The target was single-stranded DNA-binding protein from Gammaproteobacteria.

Target sequence: MASRGINKVILVGNLGQDPEVRYMPNSNAVTTLSIATSESWRDKQTGEMKEQTEWHRVVLFGKLAEVASEYLRKGSQVYIEGQLRTRKWQDQHGQDRYSTEVVVNVNGSMQMLGSRQHSGSPSSDRKA

Starting nanobody (VHH), numbered sequentially along the chain: QVQLQESGGGLVQAGGSLRLSCAASGITSKRNRMAWYRQTPGKQRERIAIITSRGTTNYVDSVKGRFTISRDDAKNTMYLQMNSLIPEDTAVYYCNLIIFGIRASEDFWGRGTQVTVSS

In silico complex, binder last:
């Protein structure tokens, strides 16, 4: 299938809560992550340090979803390569709503990151 | 060595119940998932129920509402409560354990236990 354009997202951030895993009928596991990324800068007018946090919903499938749900927890740092996908759904009042997620499929990846320096690399907590 | 041993199979009349057990030894990681599969002659082995280390469960439609999977981590034992049995449930039932690893996961199987449901 031919592709037009580039749909790629790269994130490095930390989980805000434990992963949520579910199993679809007849299919693989699906795990949802809530990942924070933050930016900080100095306000040129006041000299104060400013910070802004952005939350991303990341969706994993299959074996990667299962590994993520077993190894990651609130506060875990991860590297994500995925693509944007917007879902349409209806709320309890019948109104259309849209949610944008980062989906990790066969063309994406997830790597678990440690907090230690070179000599202190984690032994068992690396990516699946 | 990880070893899995099923028990509780046997002959039962349609409408009856059985409880299968899977005793596991040698488990080295809490990061695991257990499942029940079944196989009839001439068909591929079918995964019918899953339970994760955190207690999340899933069932195929053919057994949903009739079968209940559970685990007792203090005893390293998984169970399958099978109610309202029908002849189509006749199969060899296998215990499955996956231990998740960062680089690779390990997949372990029991020897199976026969369940026969008579009309």
């Amino acid at each position: 299938m031919a592709s037009r354009g580039i749909n790629k997202v790269i994130l490095v951030g930390n989980l805000g809560q434990d992963p949520e895993v579910r199993y679809m009928p007849n299919s693989n596991a699906v795990t949802t992550l809530s990942i924070a990324t933050s930016e900080s800068w100095r306000d040129k007018q006041t000299g104060e340090m400013k910070e802004q946090t952005e939350w991303h919903r990341v969706v994993l499938f299959g074996k990667l979803a299962e590994v993520a749900s077993e190894y990651l927890r609130k506060g875990s740092q991860v590297y994500i390569e995925g693509q944007l996908r917007t879902r349409k759904w209806q709320d309890q009042h019948g109104q259309d709503r849209y949610s944008t997620e980062v989906v990790v499929n066969v063309n994406g990846s997830m790597q678990m990151l440690g907090s230690r320096q070179h000599s202190g690399s984690p032994s068992s907590d690396r990516k699946a | 060595q990880v070893q899995l041993q099923e028990s509780g199979g046997g002959l039962v009349q349609a409408g009856g119940s059985l409880r299968l057990s899977c005793a596991a030894s040698g488990i080295t990681s809490k990061r695991n998932r257990m499942a029940w599969y079944r196989q009839t002659p001439g068909k591929q082995r079918e995964r019918i129920a899953i339970i994760t280390s955190r207690g999340t469960t899933n069932y195929v439609d053919s057994v949903k509402g009739r079968f209940t999977i559970s685990r007792d981590d203090a005893k390293n034992t998984m169970y399958l409560q099978m109610n309202s049995l029908i002849p189509e449930d006749t199969a060899v039932y296998y215990c499955n354990l996956i231990i998740f690893g960062i680089r690779a996961s390990e997949d372990f199987w029991g020897r199976g236990t026969q369940v026969t449901v008579s009309s």

All structures and binding outcomes described here were computed, not measured.

In round 1, the nanobody received R31→H in CDR1 and F100→I in CDR3, which together were predicted to boost binding greatly. H31 gave up the arginine's salt bridge to target D125, but no longer placed a positive charge beside target R73. It still lay against target E70 and Y71, and now hydrogen-bonded to the side chain of E70 as well as its backbone. I100 preserved the phenylalanine's contacts with target E66 and E70 and its backbone hydrogen bond to Y71, while also reaching the hydrophobic V67. Elsewhere, binder T56 met target V21, and binder I102 met target M112. Less repulsion and a closer fit may both have helped, but their effects were not separated. This variant became the current lead.

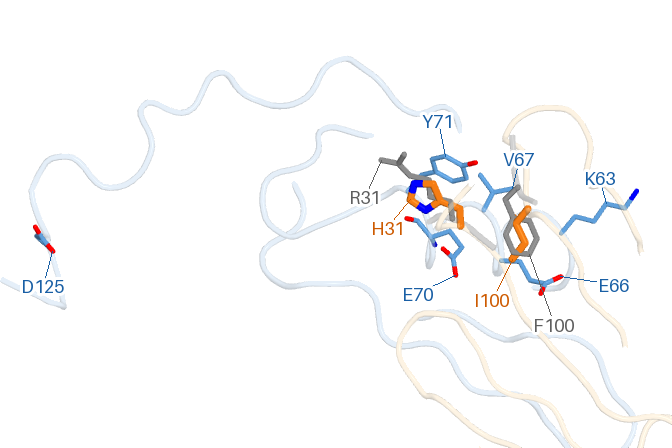
R31→H and F100→I beside target E66, V67, E70, Y71 and D125, with old side chains in gray, new ones in orange and target residues in blue. Dashes in these pictures mark polar contacts in a single prediction; a bond that most other predictions lack is treated as absent in the text.

Round 2 tested I102→M in CDR3, which left predicted binding about the same. Methionine stayed against target Y71 but lost M112, suggesting that the latter contact mattered little. The substitution was not kept.

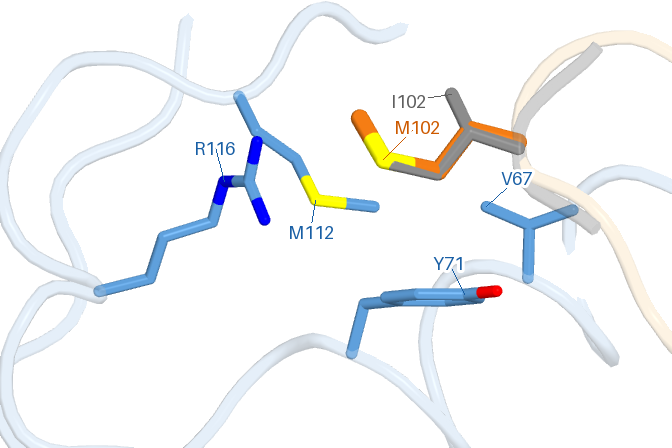
I102→M with target V67, Y71 and M112.

Round 3 combined T56→R in CDR2 with I100→R and came out far behind in the prediction. In the current lead, T56 rested on target V21 and I100 on the target helix carrying V67. The variant could not be placed reliably, so its contacts were unknown, although long, charged side chains plausibly suited these valine surfaces poorly.

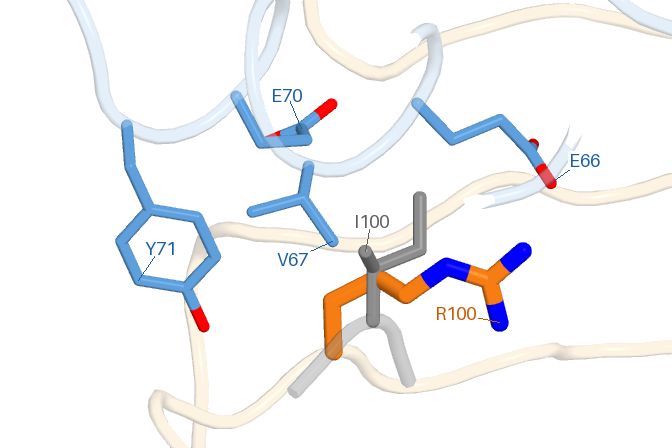
I100→R, overlaid on the current lead's pose, with target E66, V67, E70 and Y71.

With T28→I in round 4, the prediction was essentially unchanged. Neither side chain at this CDR1 position engaged the target consistently, and threonine was retained.

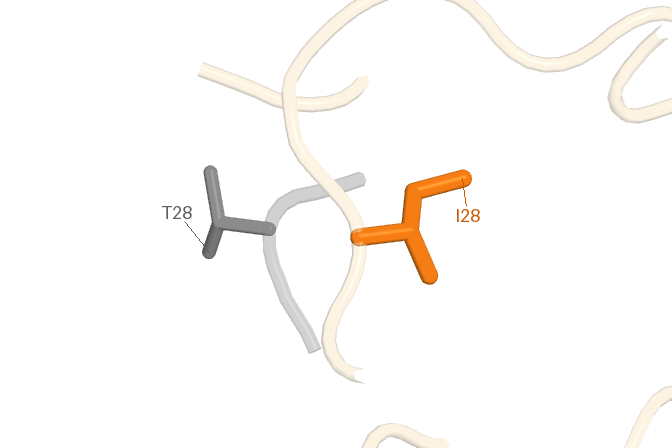
T28→I, with the earlier binder overlaid on the new pose and no target residue near enough to draw.

In round 5, I100→R alone was predicted to diminish binding sharply. Arginine formed a salt bridge with target E66 and kept the backbone hydrogen bond to Y71, but no longer fitted against V67 or E70. In CDR2, binder T52 and T56 lost touch with target Y23 and V21, respectively, and binder N58 lost its hydrogen bond to the Y23 backbone. The new charge pair apparently could not make up for these losses.

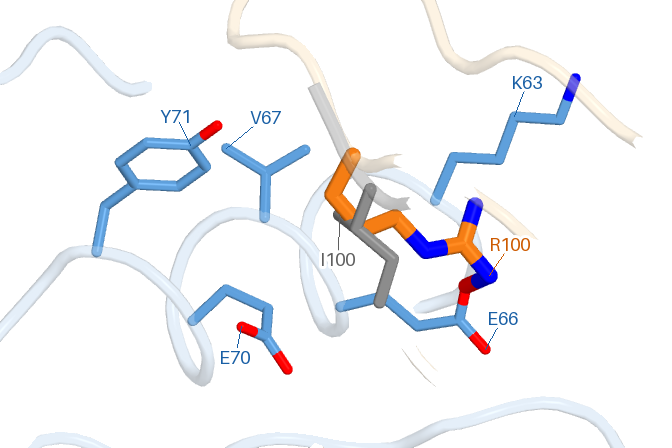
I100→R with target K63, E66, V67, E70 and Y71.

The round 6 variant, carrying H31→Y and I100→R, was expected to be a much weaker binder. Both replaced residues had contacted target E70 and Y71, and no dependable arrangement of the new complex emerged. Because I100→R was already so costly alone, the tyrosine's effect could not be judged.

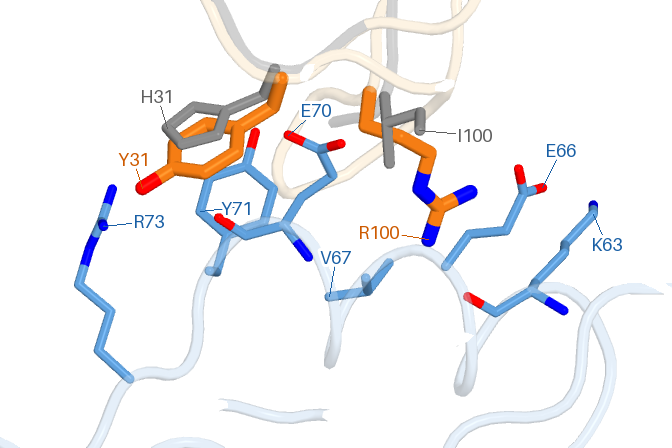
H31→Y and I100→R, overlaid on the current lead's pose, with target E66, V67, E70, Y71 and R73.

Round 7 paired S53→G in CDR2 with I102→P, and the pair came out behind in the prediction. Glycine lacked the hydroxyl through which serine had hydrogen-bonded to target E70. Proline touched target Y71 but not M112, and binder T52 parted from target Y23. Since losing M112 had been tolerated in round 2, the missing hydrogen bond or altered loop geometry seemed the likelier cause.

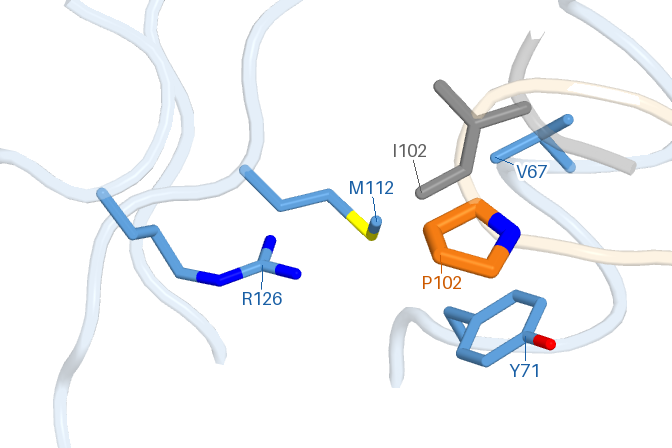
I102→P with target V67, Y71 and M112.

S53→F and I100→V, introduced in round 8, were predicted to diminish binding. Valine, branched like isoleucine, reproduced its contacts. F53, however, found no lasting partner, and the side chain of target E70 lost its hydrogen bonds from both binder positions 53 and 31. This pointed toward position 53, though a cost from the smaller valine could not be excluded.

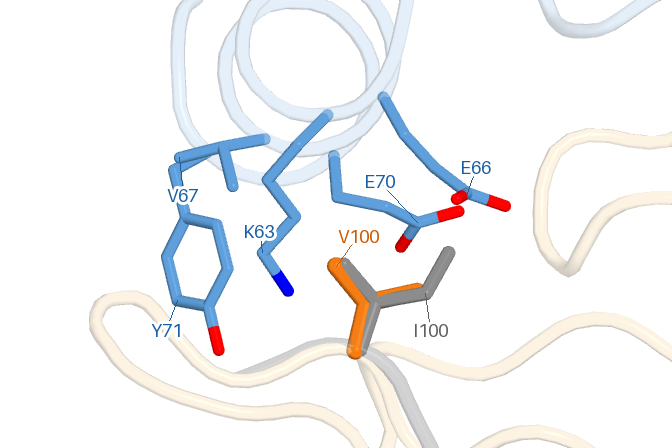
I100→V with target E66, V67, E70 and Y71.

Round 9 made the CDR2 substitution R54→Y, and the result was expected to be a far weaker binder. Arginine had formed a salt bridge with target D18, despite lying near the similarly charged target R73. Neutral tyrosine could not supply that pairing, a plausible explanation, although the variant's position on the target was too uncertain to confirm it.

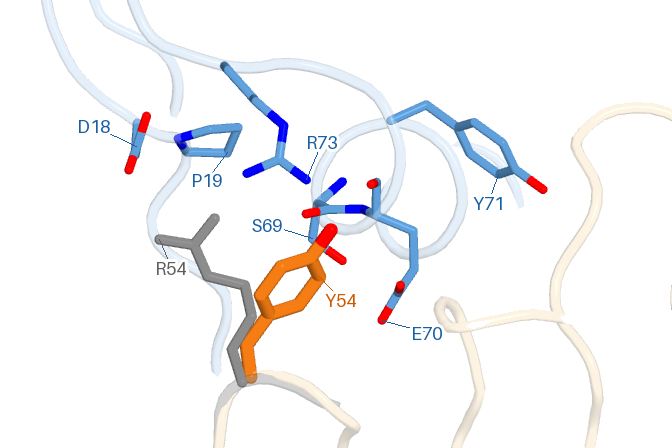
R54→Y, overlaid on the current lead's pose, with target D18, S69, E70 and R73.

In round 10, I100→Y came out far behind in the prediction. Isoleucine had nestled among target E66, V67 and E70, whereas the tyrosine variant gave no trustworthy binding geometry. Given that the original phenylalanine had missed V67, this stretch of helix seemed to suit a compact aliphatic group better than an aromatic ring.

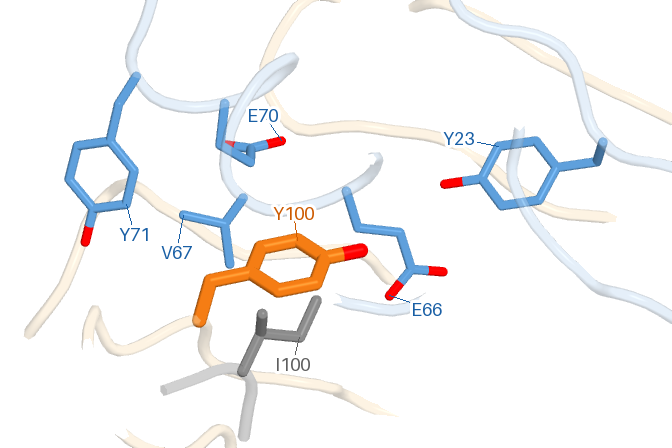
I100→Y with target Y23, E66, V67, E70 and Y71.

The CDR1 substitution N32→T made no appreciable difference to predicted binding in round 11. Both residues only grazed target E70, and the current lead was still that of round 1.

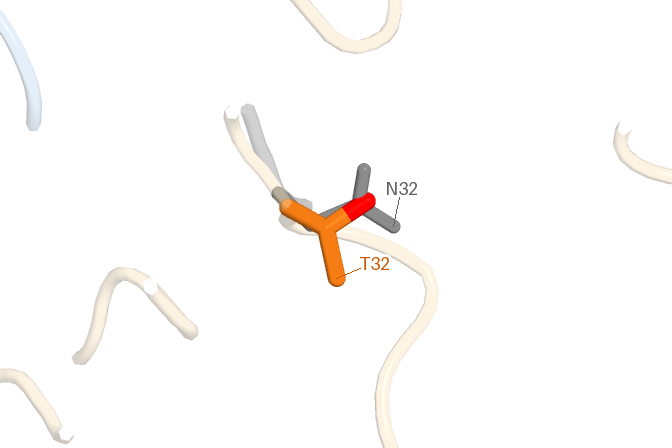
N32→T, with no target residue near enough to draw.

Round 12 introduced I98→R in CDR3, which was predicted to boost binding. Isoleucine had made no persistent contact, whereas the longer, positive arginine formed a salt bridge with target E66. A hydrogen bond from binder R47 to the backbone of target S27 was lost. Arginine at position 100 had reached the same glutamate, but from position 98 it did so without sacrificing I100, which probably explained the opposite outcome. The variant became the current lead.

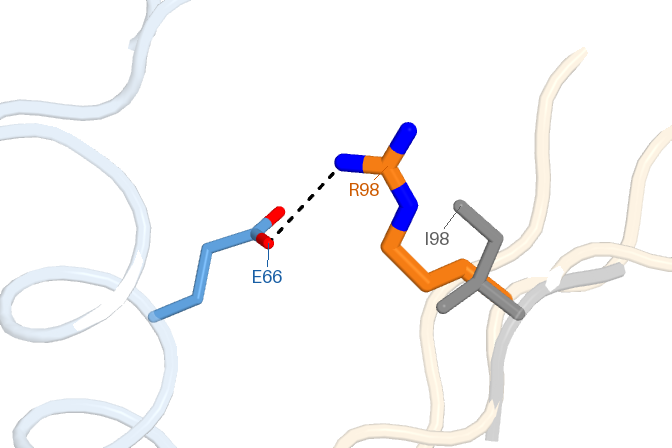
I98→R with target E66.

With I100→L and I102→L in round 13, the nanobody was expected to be a weaker binder than the current lead. L102 maintained contact with target Y71 and M112, but L100 lost target V67, and binder H31 lost its hydrogen bond to the backbone of target E70. As leucine and isoleucine differ only in branching, shape appeared to matter beyond hydrophobicity, most plausibly at position 100, though neither substitution was tested alone.

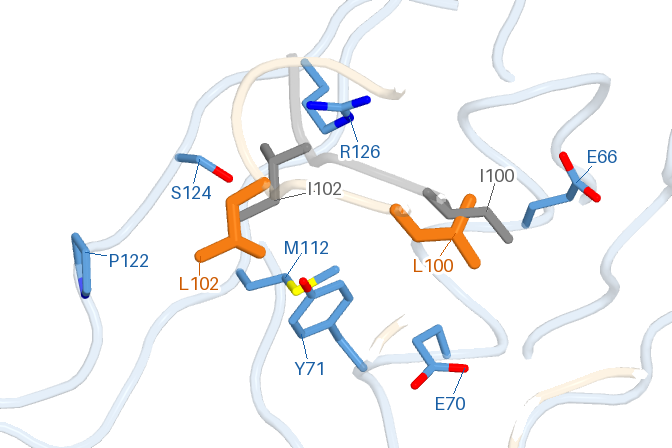
I100→L and I102→L with target E66, E70, Y71 and M112.

Round 14 joined R54→M with T56→L and was predicted to diminish binding. In the current lead, R54 paired with target D18, lay along R73 and hydrogen-bonded to the backbones of S69, E70 and L72. Methionine, without the charge or side-chain donors, merely brushed R73. L56 still covered target V21, so the loss of arginine's polar network was the more probable cause.

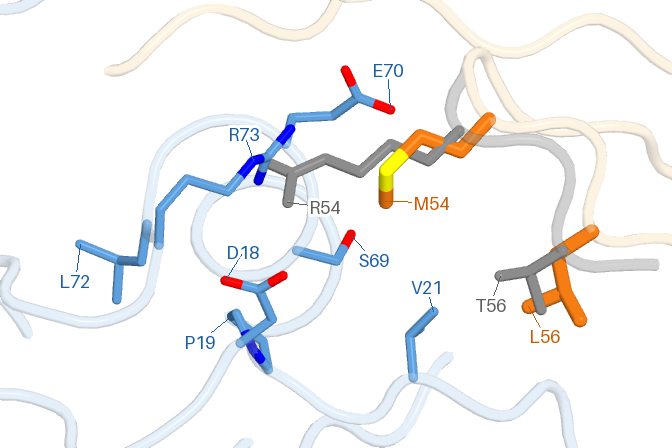
R54→M and T56→L with target D18, V21, S69, E70, L72 and R73.

In round 15, H31→V came out far behind in the prediction. Histidine's hydrogen bonds to target E70 and its close fit against E70 and Y71 disappeared, presumably because valine was too short and nonpolar to replace them. Binder N32 gained a hydrogen bond and packing with E70, and binder R47 settled against target S27, evidently without compensating.

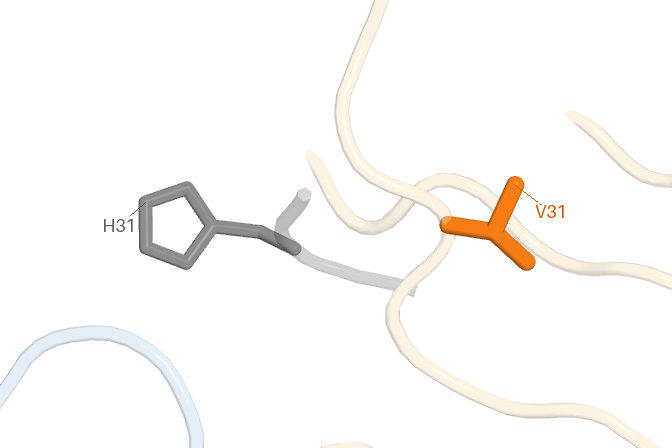
H31→V, with the earlier binder overlaid on the new pose and no target residue near enough to draw.

The best design overall was that of round 12, carrying R31→H, I98→R and F100→I. It was expected to be a much stronger binder than the starting nanobody, and its interface was modelled with moderate confidence.

Final sequence: QVQLQESGGGLVQAGGSLRLSCAASGITSKHNRMAWYRQTPGKQRERIAIITSRGTTNYVDSVKGRFTISRDDAKNTMYLQMNSLIPEDTAVYYCNLRIIGIRASEDFWGRGTQVTVSS

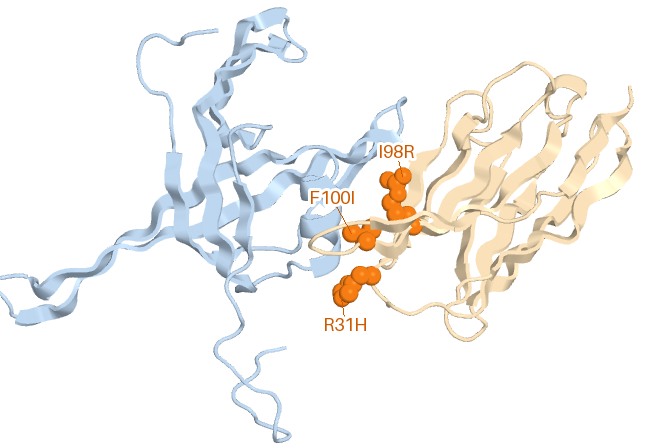
The whole final complex, with the target in pale blue, the binder in pale orange and the side chains from R31→H, I98→R and F100→I as orange spheres.

Taken together, the predictions favored a binder that engaged both the acidic and the hydrophobic residues of the target helix from K63 to Y71. On the binder, this meant hydrogen-bonding H31 and S53 for target E70, a positive R98 for target E66, and a compact, β-branched I100 for target V67. Binder R54 supplied charge and hydrogen-bond donors for target D18 and the backbone at the helix end. Binder I50, T56 and N58 covered the target strand bearing V21 and Y23, while hydrophobic I102, for which methionine served about equally, lay on target Y71. The substitutions at peripheral binder positions 28 and 32 offered nothing. The predictions argued against arginine or tyrosine at 100, valine at 31 and tyrosine at 54 and, less certainly because they came in pairs, against leucine at 100, methionine at 54, proline at 102 and removal of the hydroxyl at 53.